Reshaping a minibinder for a Spirochaetales monooxygenase

A histidine stands near the start of a helix in the antibiotic biosynthesis monooxygenase from Spirochaetales, offering both its ring and its backbone for hydrogen bonds. That helix and a neighboring one form the site for a 91-residue minibinder. None of these binders was made or tested, so structures and outcomes alike are computed.

Target sequence: MIVRVIRVHVKPEYIEQFETATRANHEGSLSEEGVLRFDVLRNPEGRGEYLLYEVYANHAATETHKQTSHYAVWKETVAEMMARPRESESYEVVAPTGRAAWKVSEA

Starting binder: SRIVRQKGKDVLSTVRLFADAFPEDQAKRMLDASEKIAKGELKAAQEFLKYLQDAKKKSKSPKLKFMLMFIILLVKFFIKEKKKALAAAAQ

The predicted pose of the binder on its target:
Amino acid sequence: MIVRVIRVHVKPEYIEQFETATRANHEGSLSEEGVLRFDVLRNPEGRGEYLLYEVYANHAATETHKQTSHYAVWKETVAEMMARPRESESYEVVAPTGRAAWKVSEA
Amino acid sequence: SRIVRQKGKDVLSTVRLFADAFPEDQAKRMLDASEKIAKGELKAAQEFLKYLQDAKKKSKSPKLKFMLMFIILLVKFFIKEKKKALAAAAQ
Repeated sequence: MIVRVIRVHVKPEYIEQFETATRANHEGSLSEEGVLRFDVLRNPEGRGEYLLYEVYANHAATETHKQTSHYAVWKETVAEMMARPRESESYEVVAPTGRAAWKVSEA
Repeated sequence: SRIVRQKGKDVLSTVRLFADAFPEDQAKRMLDASEKIAKGELKAAQEFLKYLQDAKKKSKSPKLKFMLMFIILLVKFFIKEKKKALAAAAQ
């Protein structure tokens, strides 16, 4: 499993549009077999600050995600909204080790 | 093609997500079109693209224009990939 943490800083005038586009990317990403979770988090103390918490089955799944239309449209759409470049960090799981503990349970 | 079907599902999931922002009749029409696209229907996608472009042009709502633009881009990705798949099958 690969965990990606992406820190996003959005220009204030684009907050609503960013959240709209990112909710669509979230829905598309959860439809991918190799995406276990795709959380979109907002900092309540820092306007326009978001953290994307993404969990992939493996490295190949991270590459598959980048080839989807929901990612491509999101990336193109939000490019002008960034107050600064996105910062991405990748992590491997120490705990929990089970895929079931990481996979989003559908209602 | 699996790639084509996934792009069609992106159209459907996005229309479902945005449906509540549109008038009921428009939302139903958009959902019906997106279901055909999810099944891989190229003609339905080409007709939907024309509908979306006209709707975006006529809309006075910046929010709705943005949502329509997002759906338009997804439909364009589907059309491009479907045409590629059909051309490859004809070889």

From the binder's first helix, D10 hydrogen bonds to that histidine, target H70, and to the adjacent S69, while K7, L17 and F18 add packing. The binder's fourth helix lays down a hydrophobic strip of F66, M67, F70, L73, L74 and F77. Each step edits the running best, initially this design.

The first step, L74→W, gives a variant predicted to bind far worse. The leucine rests against target S69 and V73, whereas the tryptophan variant has no reliable placement. The double ring may be too large here, and leucine stays.

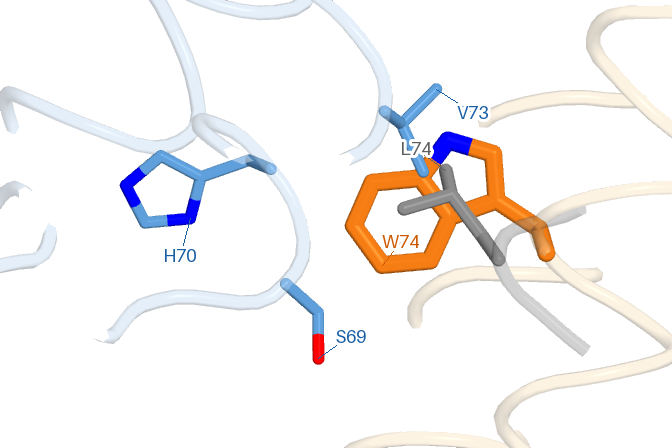
L74→W beside target S69, H70 and V73, with the old side chain gray, the new one orange and target residues blue. Throughout, dashed lines are the polar contacts of just the one model drawn; some don't hold up in repeat predictions, and the text doesn't count them.

For T14→M, the computed verdict is strongly unfavorable. The threonine, on the first helix, only grazes target A24, and with methionine the binder's position becomes uncertain. A light contact need not mean there is room for a longer side chain.

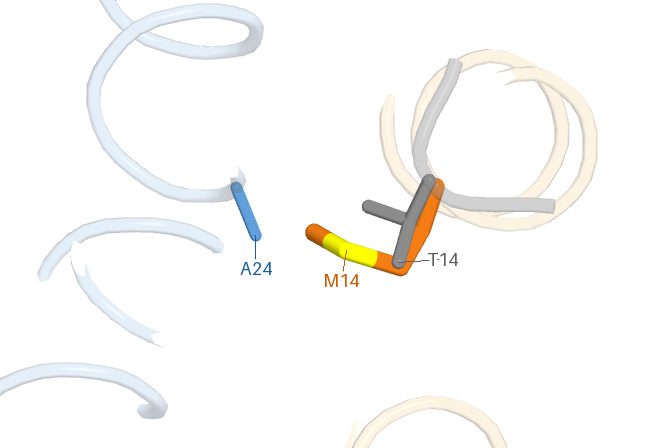
T14→M beside target A24.

Given M67→A, the variant is expected to fall far short of the running best. The methionine lies against target T20, and trimming it leaves no dependable model of the complex. Its length may support the interface, the binder's own fold or both.

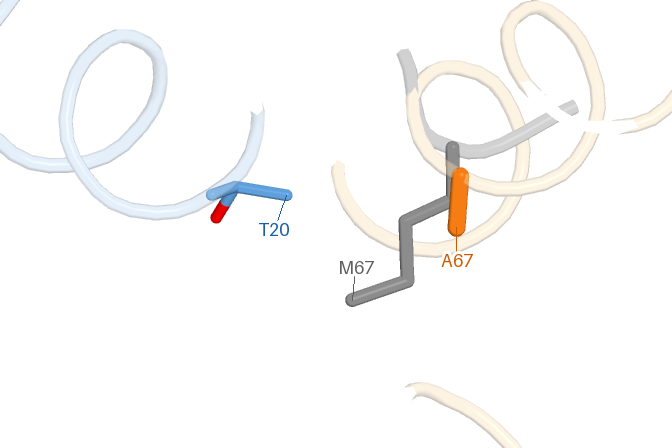
M67→A beside target T20.

In the predictions, S13→I appears to boost binding. The serine, on the first helix, has no lasting contact with the target, but isoleucine reaches target E27. Even a charged glutamate has a hydrocarbon stem, which plausibly suits a nonpolar neighbor. This edit is carried forward.

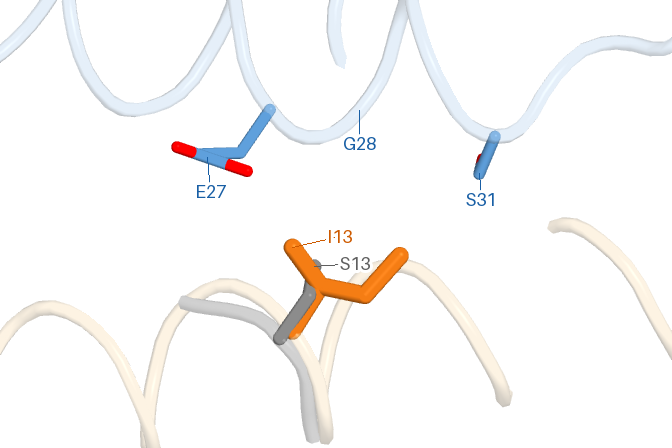
S13→I with target E27, G28 and S31.

The D10→L + L17→E + L74→S variant is predicted to bind far worse, and it cannot be placed with confidence. Leucine cannot make the aspartate's hydrogen bonds to target H70. Glutamate brings negative charge to where binder L17 meets target R23, A24 and the acidic E27, and serine offers target V73 little nonpolar surface. Any of these could contribute.

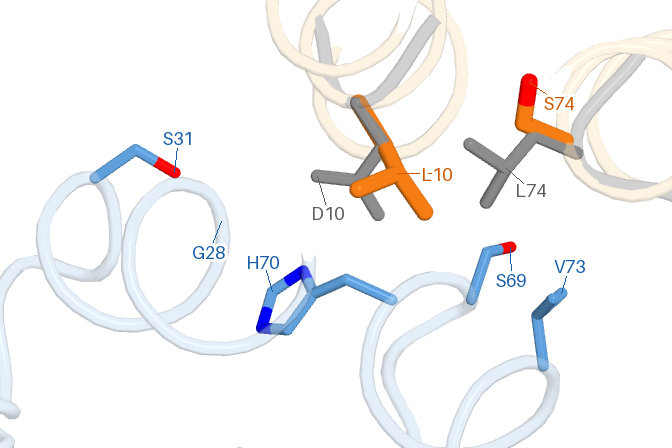
D10→L + L74→S laid onto the earlier design's pose, with target G28, S31, S69, H70 and V73.

Looking at F66→H, the modelled verdict is heavily unfavorable. The phenylalanine spans both target helices, touching Q17, T20 and A21 on one and T77 and M81 on the other. With histidine, no clear binding arrangement emerges, suggesting that a smaller, more polar ring serves this patch poorly.

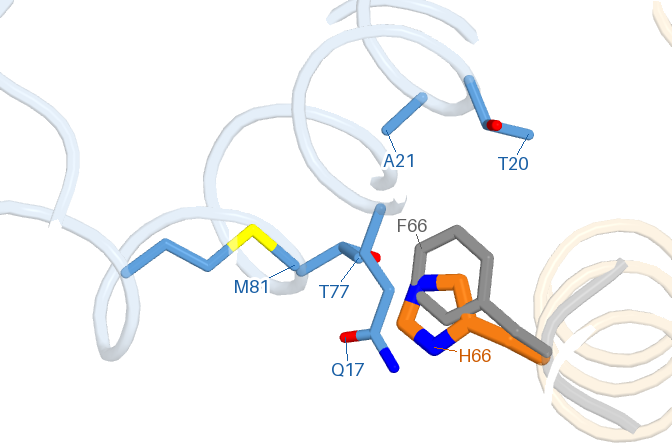
F66→H laid onto the earlier design's pose, with target Q17, T20, A21, T77 and M81.

With L17→A, binding is expected to fall short of the running best. Leucine covers target R23, A24 and E27, while alanine only brushes E27. Binder F18 picks up target A24, but binder Q6 loses a hydrogen bond to target S31. A methyl group seems too short for this job.

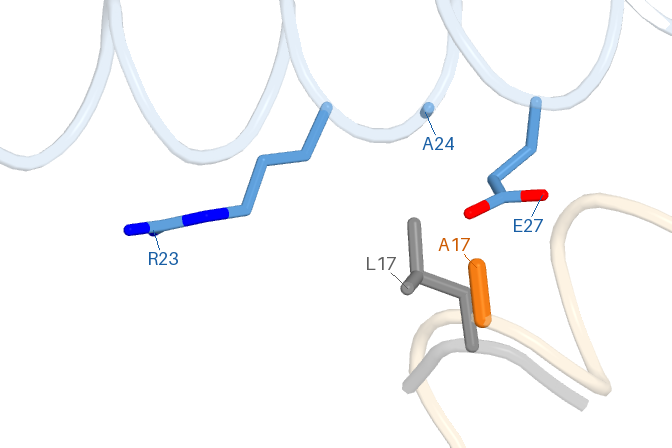
L17→A with target R23, A24 and E27.

As modelled, R2→H appears to be neutral. Neither side chain makes a sustained target contact from this spot at the start of the first helix, which fits the result. The running best keeps its arginine.

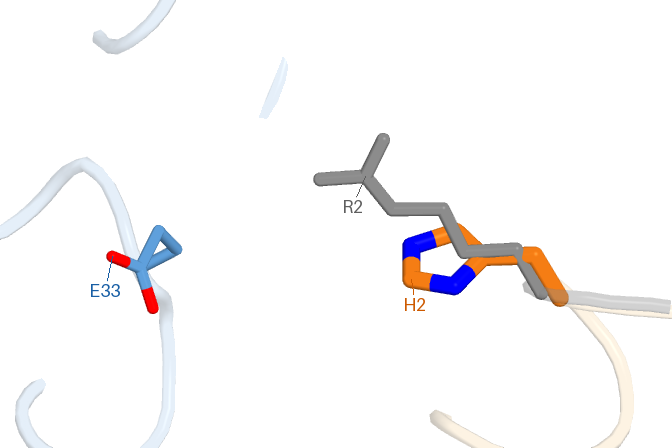
R2→H shown with target E33.

The D10→H + I13→Q + K63→N variant binds far worse in the prediction and has no trustworthy pose. The edits replace the aspartate bonded to target H70, the isoleucine against target E27 and a fourth-helix lysine that skims target E16. Disrupted hydrogen bonding is a reasonable suspect, but the effects cannot be separated.

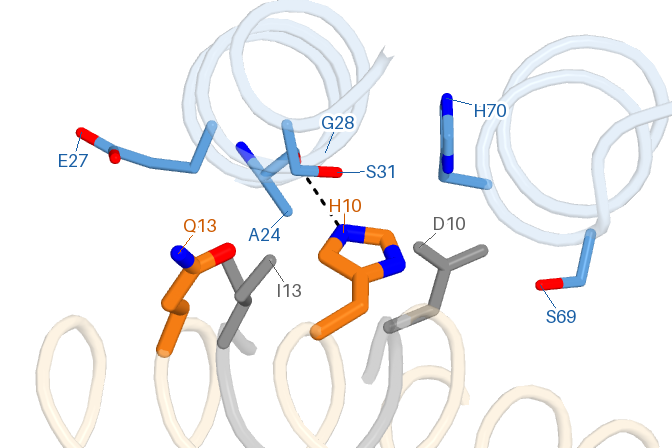
D10→H + I13→Q with target A24, E27, G28, S31, S69 and H70.

For F70→Y + L74→A + F77→Y, the predicted verdict is neutral. Binder Y70 keeps the ring's contacts with target A21, A24, V73, W74 and T77 and adds a hydrogen bond to the A21 backbone. Binder Y77 still lies on target S69, A72 and V73 and gains a hydrogen bond to E76. However, alanine hardly reaches target V73, and binder Q6 lets go of target S31. Gains and losses may cancel, and the edits are not kept.

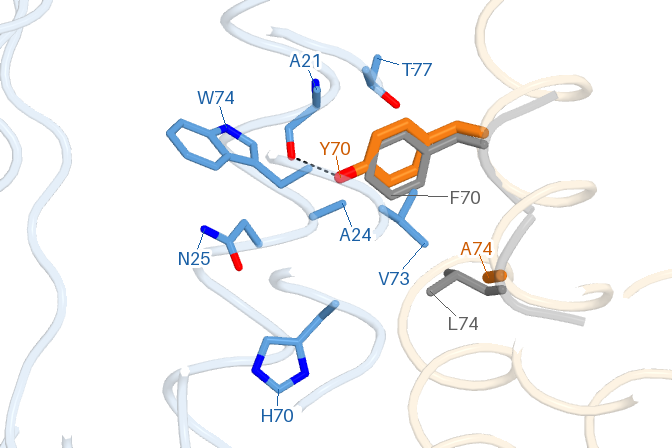
F70→Y + L74→A with target A21, A24, N25, H70, V73, W74 and T77.

Given K7→T + I13→Y + L17→V, the variant is expected to roughly equal the running best. Threonine touches target S69 where lysine makes a hydrogen bond, tyrosine meets target S31 instead of E27, and valine keeps target R23 and E27 but gives up A24. Binder T14 and F18 now cover that alanine, perhaps compensating, while binder F77 loses target A72 and V73. The running best is unchanged.

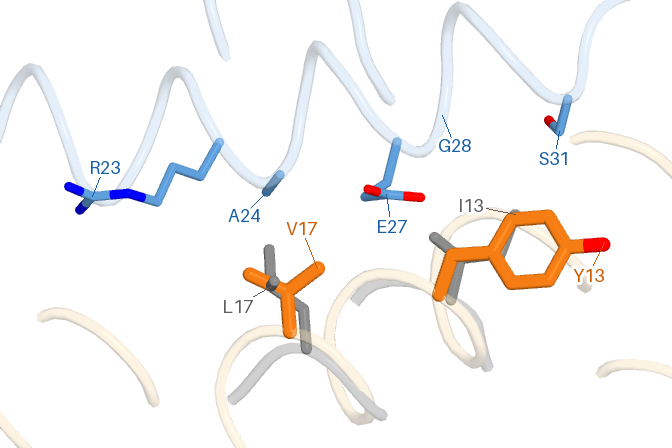
L17→V + I13→Y with target R23, A24, E27, G28 and S31.

By the computation, F66→I + L74→F + F77→Y appears to compromise binding severely, leaving the docking unresolved. The ring that bridges the target helices is gone, and extra bulk arrives near target S69 and V73. Those two edits seem likelier causes than F77→Y, which also appears in a neutral combination.

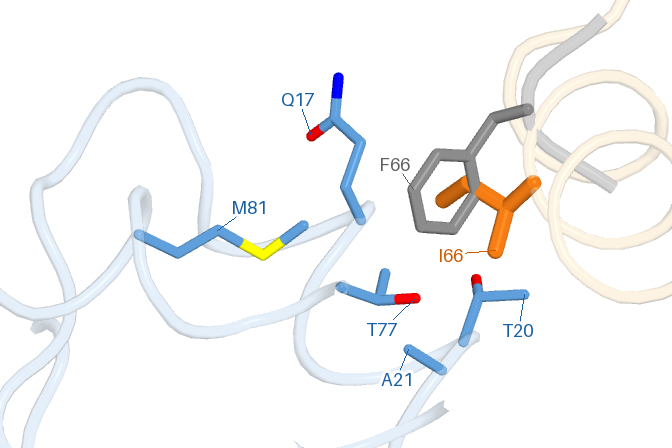
F66→I with target Q17, T20, A21, T77 and M81.

The variant with L74→F alone is predicted to bind far worse. Its ring touches target H70 and V73 instead of S69 and V73. Elsewhere, binder F66 loses target A21, binder F70 loses target W74, and binder Q6 trades its bond to target S31 for contact with T68. As with tryptophan, the bulk may keep the binder from seating closely.

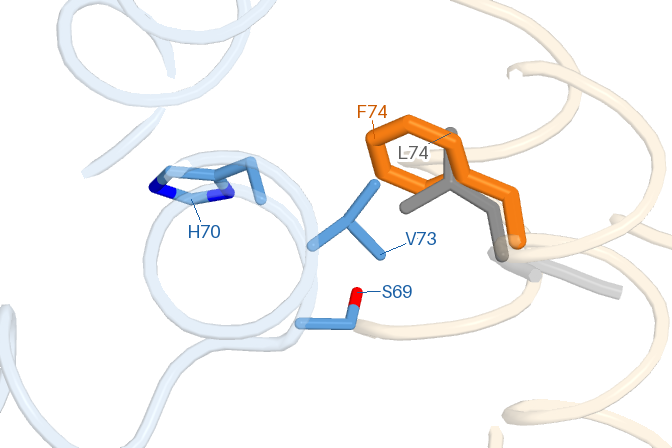
L74→F with target S69, H70 and V73.

Looking at L73→K, the computed verdict is neutral. Lysine preserves the leucine's contact with target V73 and adds a salt bridge to target E76. Exposed charges already interact well with water, which may explain why pairing them gains little. The edit is not carried forward.

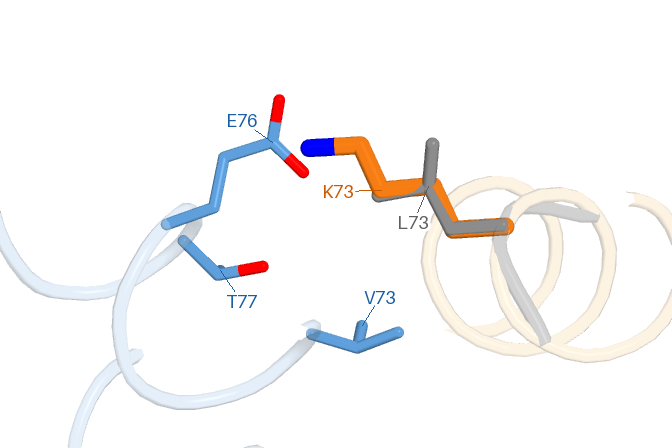
L73→K with target V73, E76 and T77.

With K7→R + F70→Y + L73→M, the variant is expected to surpass the running best. Arginine leans on target S69 in place of lysine's hydrogen bond. Tyrosine retains the phenylalanine's packing and hydrogen bonds to the backbones of target A21 and W74, while methionine extends the contact with target V73 to E76. Linking both target helices through a hydroxyl is an appealing explanation, but no variant isolates it. All three edits are carried forward.

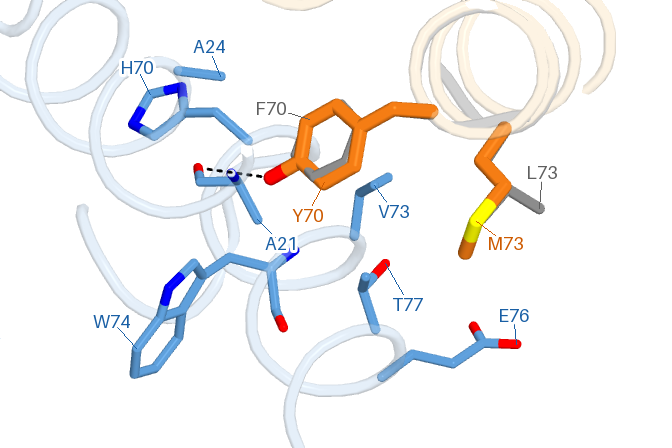
F70→Y + L73→M with target A21, A24, H70, V73, W74, E76 and T77.

In the model, L17→W appears to weaken binding. Tryptophan still touches target R23 and E27 but loses A24. Valine loses it too in a neutral combination, so that contact is probably not the whole story, and the broad ring may simply fit less well. Leucine stays.

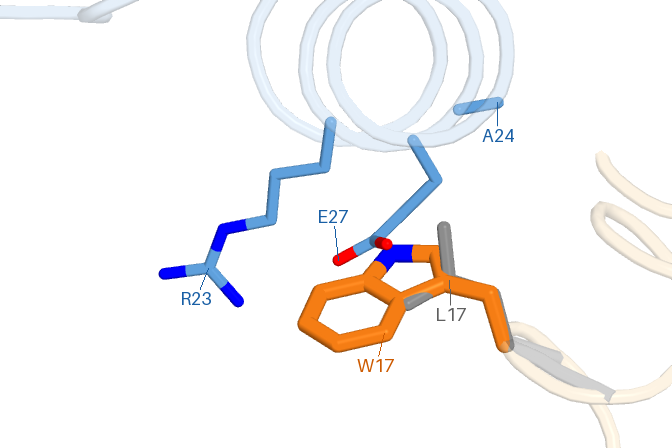
L17→W with target R23, A24 and E27.

The D10→Q + M73→Y + L74→H variant is predicted to bind far worse. Glutamine keeps a hydrogen bond to target H70 and adds bonds to S31 and the G28 backbone, but loses those to S69 and the H70 backbone. Tyrosine touches target V73 without E76, histidine shifts from target S69 to H70, and binder Y70 stops packing against target W74. Another ring at binder position 74 could be the problem, though the other edits may share the blame.

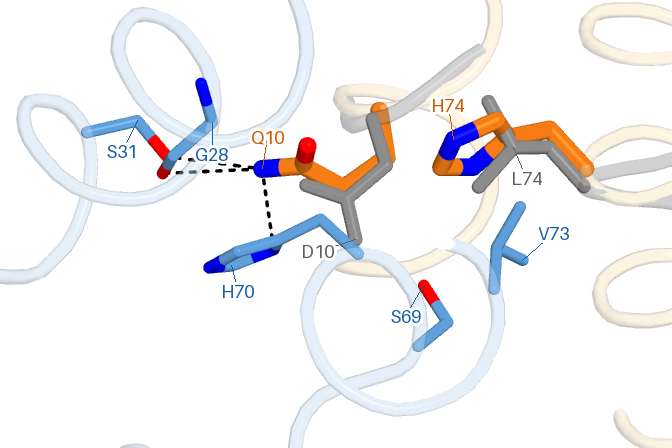
D10→Q + L74→H with target G28, S31, S69, H70 and V73.

For F66→L, the predicted verdict is strongly unfavorable. Leucine holds on to target Q17, T20 and T77 but misses A21 and M81, and a new hydrogen bond from binder Y70 to the target H70 backbone does not rescue it. Hydrophobicity alone seems insufficient without the reach of the phenyl ring.

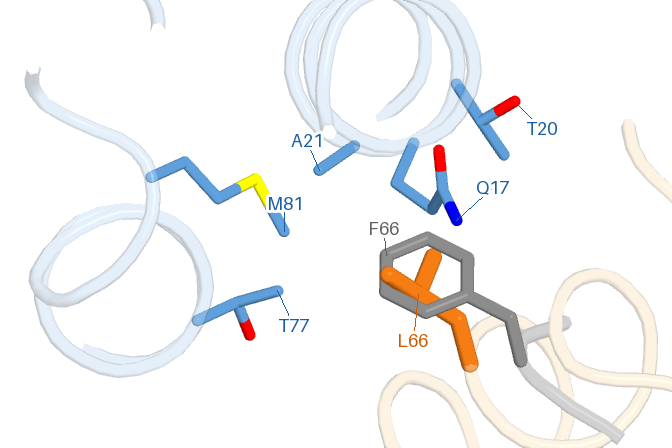
F66→L with target Q17, T20, A21, T77 and M81.

Given M73→N, the variant is expected to bind about as well as the running best. Asparagine keeps the contact with target V73 and drops E76, suggesting that this position is undemanding. Methionine is retained.

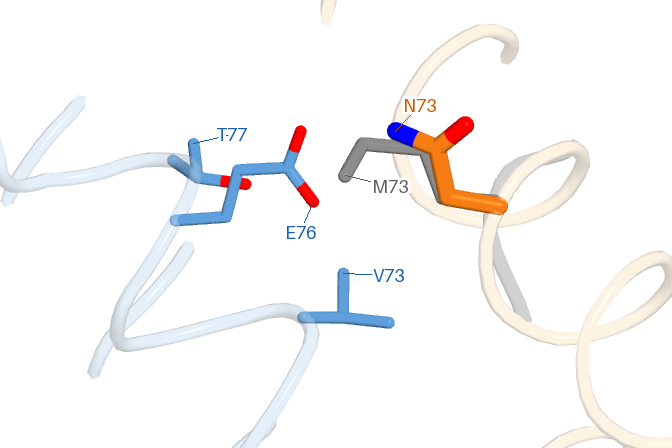
M73→N with target V73, E76 and T77.

The overall best design carries K7→R + S13→I + F70→Y + L73→M. It is predicted to bind far better than the start, with a confidently modelled interface.

Final binder: SRIVRQRGKDVLITVRLFADAFPEDQAKRMLDASEKIAKGELKAAQEFLKYLQDAKKKSKSPKLKFMLMYIIMLVKFFIKEKKKALAAAAQ

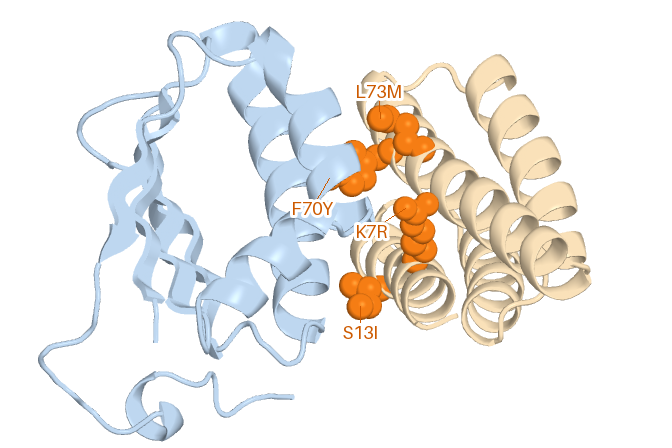
The final complex, with the target pale blue, the binder pale orange and side chains that differ from the start as orange spheres.

The predictions favor a binder that bridges the two target helices with aromatic rings. Phenylalanine at binder position 66 reaches both target A21 and M81, and histidine or leucine there fares much worse. Binder position 70 takes phenylalanine or tyrosine, with tyrosine and its backbone hydrogen bonds part of the best combination. Beside these rings, the models favor keeping binder M67 against target T20 and binder L74 against target S69 and V73, with an aromatic residue at binder position 77. Binder position 73 accepts both polar and nonpolar side chains.

On the binder's first helix, the predictions favor medium-sized aliphatic residues, I13 against target E27 and L17 across target R23, A24 and E27. They also support keeping binder D10 opposite target S69 and H70, although it is only ever replaced alongside other edits. The binder changes they disfavor are rings at position 74, methionine at 14, alanine or tryptophan at 17, and smaller side chains at 66 or 67.